Nanobody mutations at the interface with an Rha family transcriptional regulator

Target, an Rha family transcriptional regulator from Enterobacterales: MTMQSNNIDLMNDKLVDMVFITEFTGLSDKWFYKLISEGKFPKPIKLGRSSRWKESELKEWLYERIEQSRL

Starting nanobody (VHH): QVQLQESGGGLVQAGGSLRLSCAASGRTVDLAWMGWFRQAPGKEREFVTAINWKTGFTNYADSVKGRFTISRDNAKNTAYLQMNSLKPEDTAVYYCAGLERVYDDSEEPDFYWGQGTQVTVSS

Computed backbone of the complex, before any changes:
């Protein structure tokens, strides 16, 4: 029996805001908004006036940036 | 160039413990963040844990919460990963990663990581 489809339905468990992102990375919100405008950071999920990102997108972005720094 | 020196890996029996270290060295090291990723054979890399260098705020992957603890020694520019209650599924190459603080909003932050250290957990 396969029970995999429900693991992604808990949006609140996986959504973070810019405050989380800045605390997690130690980088400023201004820097991330610049990256978004340049297409270098994932665009937010818009929930009305609020912006959210998947926590996995943040961690994947970070990994990819570190990987690119090797070259 | 900033260099990350990793140590502490090895072979351990299930239920055992290991402590990984990652020391950043170089000219003027001003860290924003340090953490670990891991990659098991045949699997995608995954985030393990990280610490905000200034505040000490920590984040853990769900799979390691309660078993792994990250800490830092600011004076030595070194992060430590204490891994307790190890399981065979923790077997992976562990990669330390660091992010240097940006002084100017127009500059890209420097990202770097180490060569990785093997952790093998046998039953």
């Amino acid at each position: 029996m396969t029970m995999q489809s429900n693991n992604i339905d808990l949006m609140n468990d996986k959504l973070v805001d810019m405050v989380f992102i800045t605390e997690f990375t130690g980088l400023s919100d201004k820097w991330f908004y610049k990256l978004i405008s340049e297409g270098k950071f994932p665009k937010p999920i818009k929930l009305g006036r609020s912006s959210r990102w998947k926590e996995s997108e943040l961690k994947e972005w970070l990994y990819e940036r570190i990987e690119q720094s090797r070259l | 160039q900033v260099q990350l020196q990793e140590s502490g890996g090895g072979l351990v029996q299930a239920g055992g413990s290991l402590r990984l270290s990652c020391a950043a060295s170089g000219r003027t090291v001003d860290l924003a963040w340090m953490g670990w990723f891991r990659q098991a054979p045949g699997k995608e890399r995954e985030f393990v844990t990280a610490i905000n260098w200034k505040t000490g705020f920590t984040n853990y992957a769900d799979s390691v919460k309660g078993r792994f603890t990250i800490s830092r020694d600011n004076a030595k520019n070194t992060a430590y990963l204490q891994m307790n209650s190890l399981k065979p599924e923790d077997t992976a190459v562990y990669y330390c990663a660091g992010l240097e603080r940006v002084y100017d909003d127009s500059e890209e932050p420097d990202f770097y990581w180490g060569q990785g250290t093997q952790v093998t957990v046998s039953s």

The site centred on a hydrophobic patch formed by target Phe24, Leu27, Trp31, Leu62, Tyr63 and Ile66, bordered by Glu23 and the basic Lys30, Lys34, Lys59 and Arg65. The nanobody covered it with framework residues and all three CDR loops. Numbering is sequential along each chain and follows no antibody scheme. All structures and outcomes were computed, and none was confirmed by experiment.

The first candidate mutated binder asparagine 52 to serine, leucine 99 to arginine and phenylalanine 111 to leucine. Asn52 had hydrogen-bonded to the target's Glu23 backbone, Leu99 had touched target Leu27, and Phe111 had rested against target Leu62, Arg65 and Ile66. Predicted affinity fell, so the starting design remained the incumbent, the best design so far. No reliable pose emerged, though placing arginine's charge against a leucine was one plausible cost.

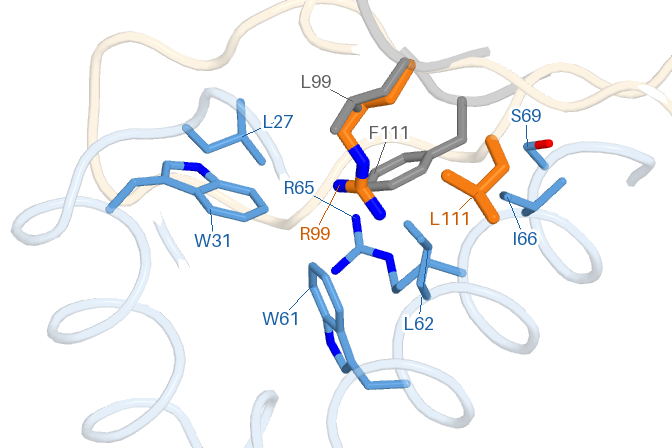
Binder phenylalanine 111 to leucine and leucine 99 to arginine, overlaid on the earlier pose, with old side chains gray, new ones orange and target residues, including Leu27, Leu62 and Ile66, blue. In every panel, a dashed line is a polar contact in that particular model; the text follows the consensus of the predictions, so the two can differ.

Phenylalanine 111 to tryptophan was tried alone, at that same CDR3 contact with target Leu62, Arg65 and Ile66. It was predicted to destabilize the complex. The binder could not be placed with confidence, perhaps because the fused rings were too bulky for this space.

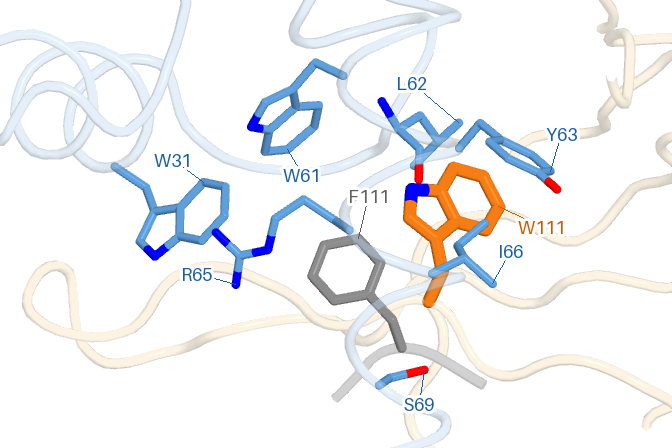
Binder phenylalanine 111 to tryptophan, overlaid on the earlier pose beside target Leu62, Arg65 and Ile66.

In CDR2, a candidate combined asparagine 52 to glutamine, lysine 54 to arginine and phenylalanine 57 to tyrosine. Asn52 and Phe57 had both met target Glu23, while Lys54 had no regular partner. Computed binding went down, and the pose was uncertain. The longer glutamine may have misplaced the amide that bonded to the target backbone.

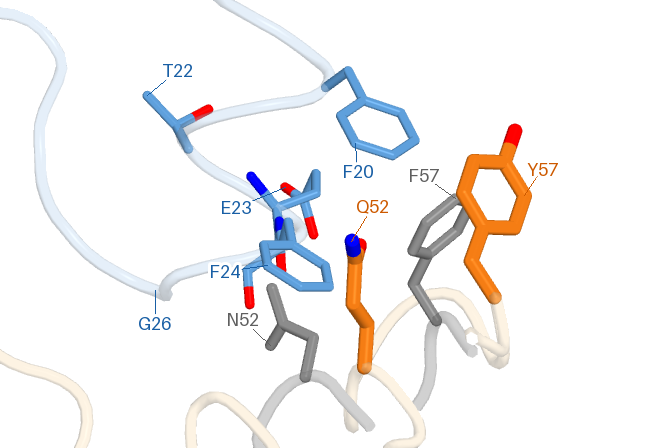
Binder asparagine 52 to glutamine and phenylalanine 57 to tyrosine, with target Phe20, Glu23 and Phe24.

Aspartate 105 to asparagine neutralized a CDR3 residue that had grazed target Ser28, Lys30, Trp31 and Lys34. Predicted affinity held roughly level, and the mutation was not kept. Asn105 hydrogen-bonded to Ser28, possibly offsetting lost attraction to the lysines.

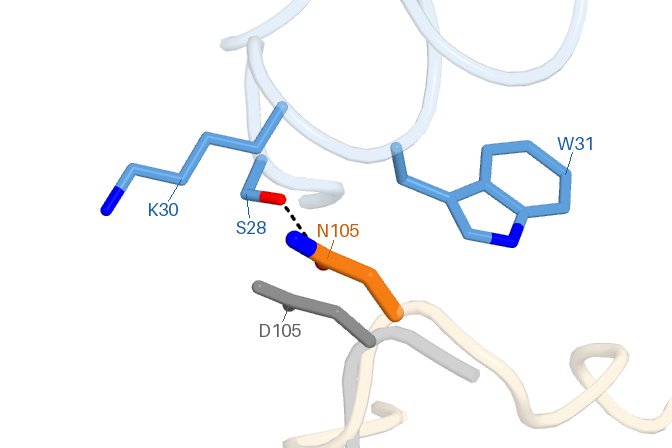
Binder aspartate 105 to asparagine, with target Ser28, Lys30 and Trp31.

Threonine 28 to aspartate altered a CDR1 residue with no consistent target contact. Computed binding was essentially unchanged, and the incumbent stayed. The aspartate found no partner either, which probably explained the indifference.

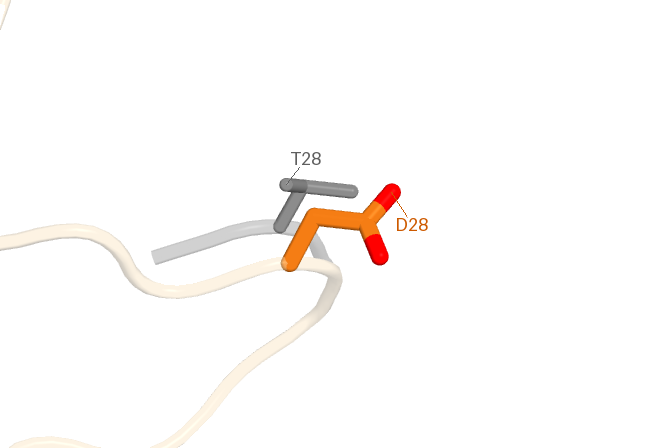
Binder threonine 28 to aspartate, with no target residue near enough to draw.

Next came binder tryptophan 33 to arginine, aspartate 105 to glutamate and glutamate 107 to leucine. Trp33 had hydrogen-bonded to the target's Phe24 backbone and pressed against its Thr25 and Leu62, while both acids had brushed target Trp31. The set was predicted to diminish binding and gave no dependable pose. Replacing a large ring with a charge on the hydrophobic patch was the likeliest cause, although it was not tested alone.

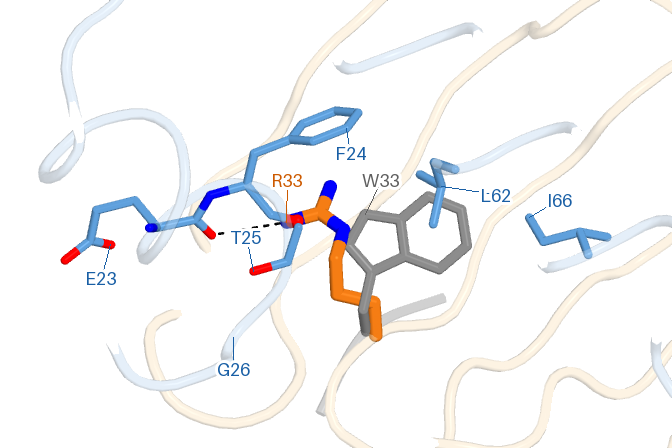
Binder tryptophan 33 to arginine, with target Phe24, Thr25 and Leu62.

Another candidate joined binder asparagine 52 to lysine, aspartate 105 to tyrosine and serine 106 to leucine. Asn52 had bonded to the target's Glu23 backbone, and the other two had lightly touched target Lys34. Predicted affinity fell. With the placement unresolved, the cause was unclear, but lysine could have broken the backbone bond, and large hydrophobic groups may have suited the charged rim poorly.

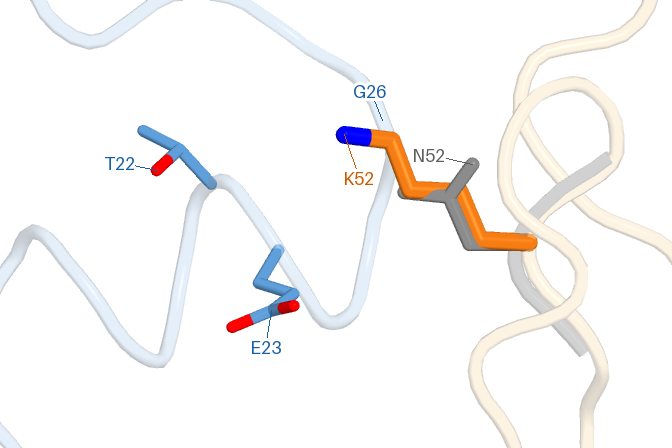
Binder asparagine 52 to lysine, overlaid on the earlier pose beside target Thr22, Glu23 and Gly26.

Serine 106 to alanine, phenylalanine 111 to leucine and tyrosine 112 to lysine were combined in CDR3. Phe111 had lain along the target helix bearing Ile66, while Ser106 had skimmed target Lys34 and Tyr112 had skimmed target Ile66 and Ser69. Computed binding dropped, leaving the starting design in place. No trustworthy pose was available, but leucine may have covered the helix less fully than a ring.

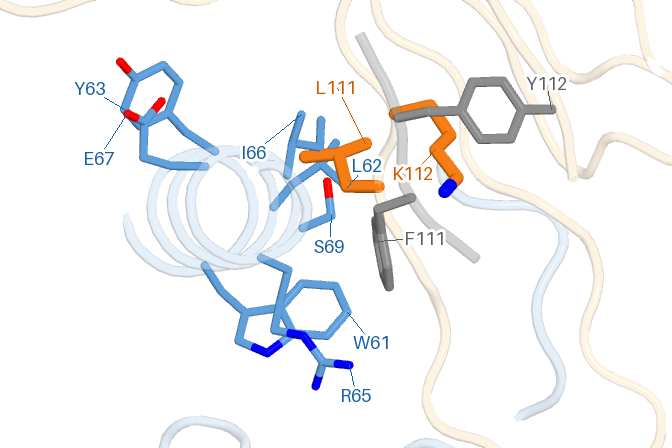
Binder phenylalanine 111 to leucine and tyrosine 112 to lysine, overlaid on the earlier pose beside target Arg65, Ile66 and Ser69.

The following candidate carried binder lysine 54 to asparagine, serine 106 to threonine and phenylalanine 111 to tyrosine. Lys54 had lacked a partner, Ser106 had grazed target Lys34, and Phe111 had contacted target Leu62, Arg65, Ile66 and, through its backbone, Ser69. Predicted affinity rose sharply, and this became the incumbent. Tyr111 hydrogen-bonded to Arg65 and lay against Arg65, Ile66 and Ser69, while the other mutated positions gained no contacts. Binder Trp33 also settled against target Phe24, and binder Asp105 against target Lys30. A ring with a polar tip plausibly suited this edge of the patch, though the gain belonged to the three mutations together.

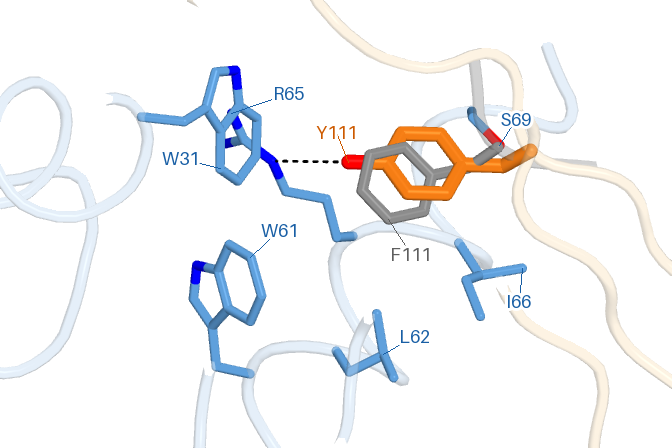
Binder phenylalanine 111 to tyrosine, with target Leu62, Arg65, Ile66 and Ser69.

Onto that design went threonine 28 to aspartate, leucine 99 to isoleucine and glutamate 100 to glutamine. Only Leu99 had consistently touched the target, at Leu27. The mutations were predicted to stabilize the complex, and all were carried forward. Ile99 still met Leu27, and the other two remained unpartnered. Binder Glu108 gained contact with target Trp31 as binder Glu107 lost its backbone hydrogen bond there, and binder Trp33 and Ala50 eased off target Phe24. Since the mutation at 28 had earlier been neutral alone, a subtle reshaping of CDR3 seemed the likelier explanation.

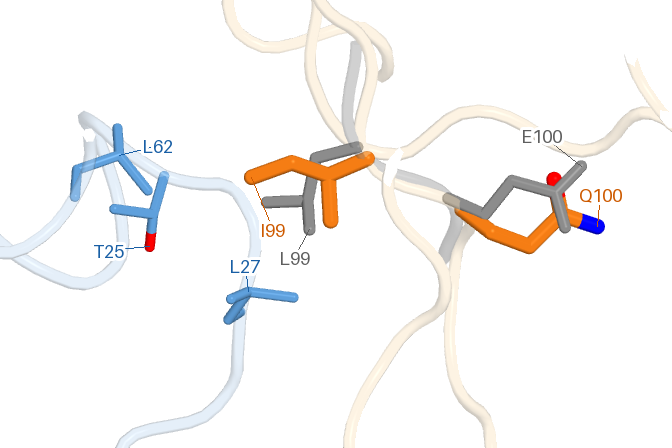
Binder leucine 99 to isoleucine and glutamate 100 to glutamine, with target Thr25, Leu27 and Leu62.

Threonine 106 to serine restored the binder's original residue where threonine had leaned on target Lys34. Computed binding hardly moved, and Thr106 was retained. Serine made only glancing contact with target Trp31 and Lys34, suggesting that the extra methyl group contributed little.

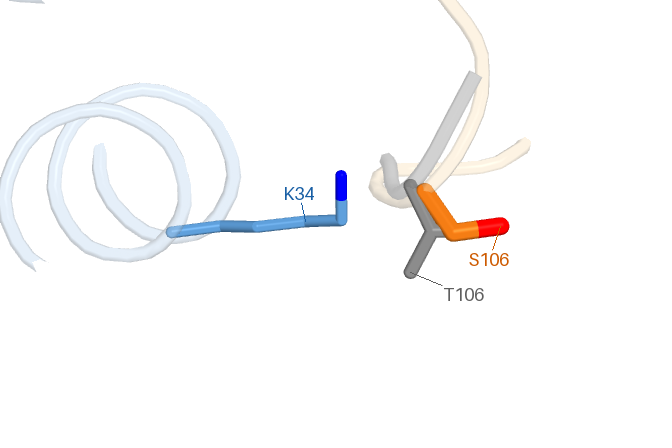
Binder threonine 106 to serine, with target Lys34.

Threonine 106 to serine was then combined with phenylalanine 57 to serine and tyrosine 111 to leucine. Thr106 had met target Lys34, Phe57 had covered target Phe20, Glu23 and Phe24, and Tyr111 had covered target Arg65, Ile66 and Ser69. Predicted affinity fell steeply, with no convincing pose. Because Ser106 alone had been tolerated, losing one or both aromatic rings was probably responsible.

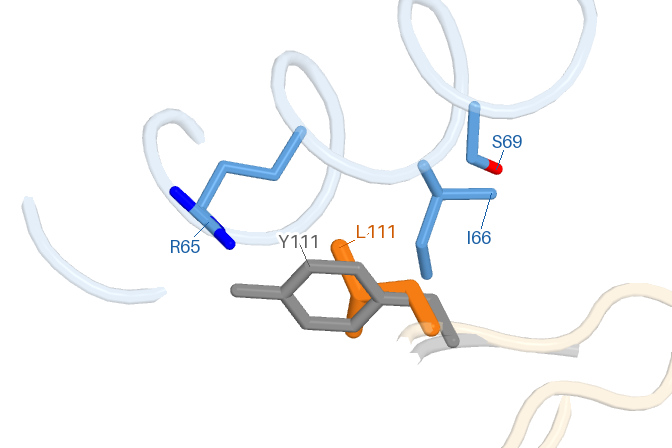
Binder tyrosine 111 to leucine, with target Arg65, Ile66 and Ser69.

Tyrosine 103 to aspartate replaced a CDR3 residue that had no lasting contact with the target. It was predicted to boost binding and joined the incumbent. Asp103 had no partner either, but binder Ile99 reached target Leu62, binder Asp105 shifted from target Lys30 to Ser28, and binder Thr106 took up Lys30. The effect was presumably indirect, through loop shape or longer-range attraction to the basic rim.

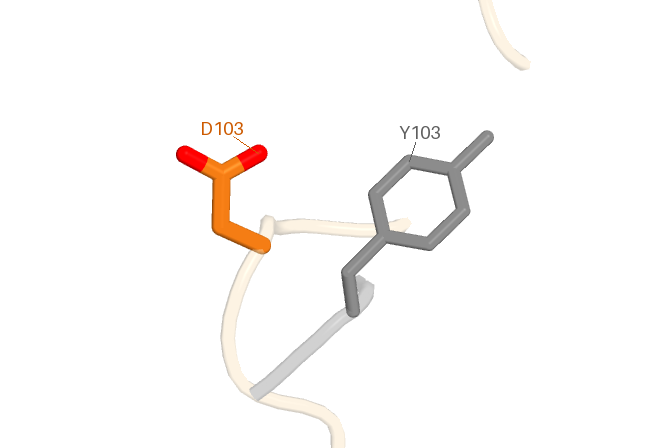
Binder tyrosine 103 to aspartate, with no target residue near enough to draw.

Alanine 50 to valine enlarged a CDR2 residue that had only just reached target Phe24. Computed binding went down by a large margin. Val50 did press against Phe24, but binder Ile99 lost its packing with target Leu62, as did binder Glu108 with target Arg65. The branched side chain may have acted as a wedge, making one local contact at the expense of the wider fit.

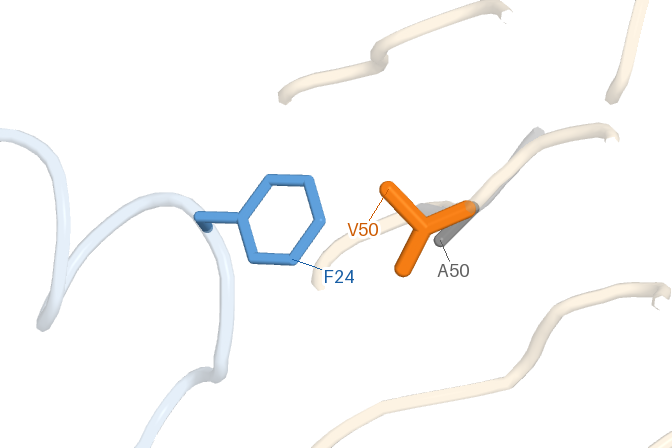
Binder alanine 50 to valine, with target Phe24.

Binder alanine 32 to glutamine, phenylalanine 57 to tryptophan and asparagine 59 to tryptophan came together. Ala32 had touched target Gly26, and Phe57 had covered target Phe20, Glu23 and Phe24. Asn59 had touched Phe24 and hydrogen-bonded to target Glu55 and Lys59. The combination was predicted to destabilize the complex. Gln32 added a hydrogen bond to the Gly26 backbone and both tryptophans kept the old partners, though Trp59 no longer bonded to Lys59. Despite some gains elsewhere, binder Ile99 left target Leu27 and Leu62, and binder Arg45 lost its hydrogen bond to target Tyr63. The added bulk may have shifted how the nanobody sat.

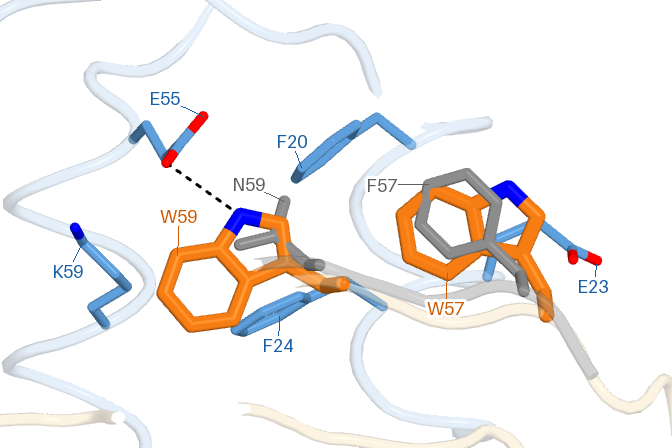
Binder asparagine 59 to tryptophan and phenylalanine 57 to tryptophan, with target Phe20, Phe24, Glu55 and Lys59.

A further candidate took binder alanine 32 to proline, asparagine 59 to aspartate and aspartate 105 to glutamate. Ala32 had met target Gly26, Asn59 had engaged target Phe24, Glu55 and Lys59, and Asp105 had touched target Ser28. Predicted affinity declined. Pro32 kept its contact, Asp59 formed a salt bridge with Lys59 and a hydrogen bond with target Tyr63, and Glu105 paired with target Lys30. However, binder Trp33 lost target Leu62 and its bond to the Phe24 backbone, and binder Arg45 lost its bond to Tyr63. The new salt bridges apparently could not repay the disturbance at the centre.

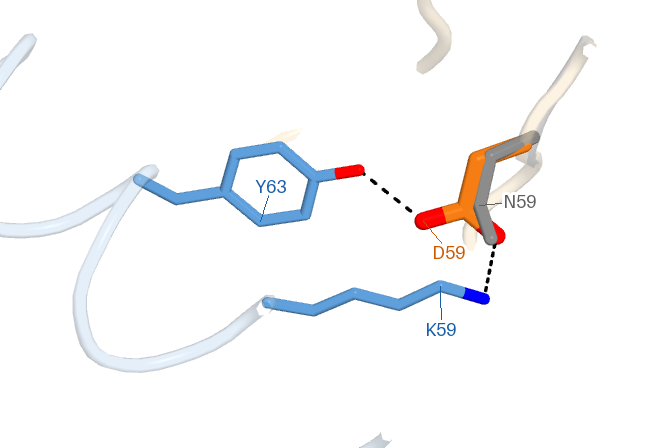
Binder asparagine 59 to aspartate, with the old binder overlaid on the new pose beside target Lys59 and Tyr63.

Aspartate 105 to glutamate also appeared with threonine 106 to aspartate and tyrosine 111 to phenylalanine. Asp105 had touched target Ser28, Thr106 had met target Lys30 and Lys34, and Tyr111 had rested on target Arg65, Ile66 and Ser69. Computed binding stayed about the same, so the incumbent stood. Glu105 formed a salt bridge with Lys30, Asp106 kept only a backbone hydrogen bond to Lys34, and Phe111 lay against target Trp31, Arg65 and Ile66. Gains and losses may have cancelled, and the tyrosine hydroxyl seemed dispensable in this setting.

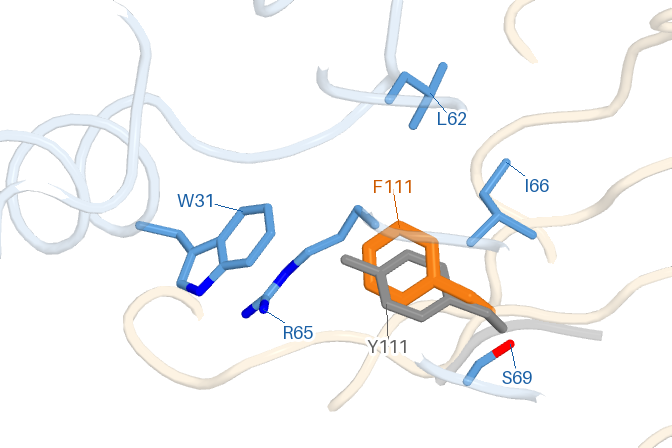
Binder tyrosine 111 to phenylalanine, with target Trp31, Arg65, Ile66 and Ser69.

The best design overall was the candidate that introduced Asp103, which also carried Asp28, Asn54, Ile99, Gln100, Thr106 and Tyr111. Its interface was confidently modelled, and its predicted affinity was far above that of the start.

Final nanobody: QVQLQESGGGLVQAGGSLRLSCAASGRDVDLAWMGWFRQAPGKEREFVTAINWNTGFTNYADSVKGRFTISRDNAKNTAYLQMNSLKPEDTAVYYCAGIQRVDDDTEEPDYYWGQGTQVTVSS

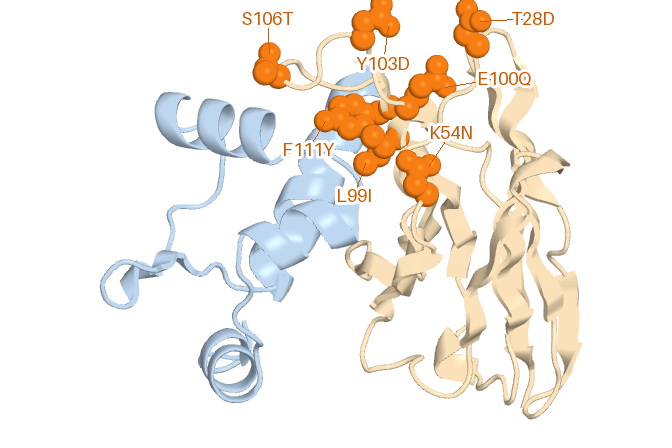
The final complex, with the target pale blue, the binder pale orange and side chains that differ from the start as orange spheres.

Taken together, the predictions favored aromatic cover over the target's hydrophobic patch. Binder Trp33 lay on target Thr25, Leu62 and Ile66, binder Phe57 on target Phe20 and Phe24, and tyrosine or phenylalanine at binder position 111 on target Arg65 and Ile66. Framework Phe37, Phe47 and Trp113 completed the cover but were never varied. Around these rings, the favored designs had a small alanine at 50, a branched aliphatic residue at 99, and hydrogen-bonding asparagines at 52 and 59. An acidic CDR3 faced the basic rim, with Glu107 and Glu108 pairing with target Lys34 and Arg65.

The clearest thing the predictions disfavored was extra bulk, as valine at binder position 50 or tryptophan at 111. Combined mutations gave less certain evidence against arginine at 33 or 99, serine at 57, leucine at 111, and replacing Asn52 or Asn59. New local contacts were no guarantee of higher predicted affinity when existing contacts on the central patch were lost.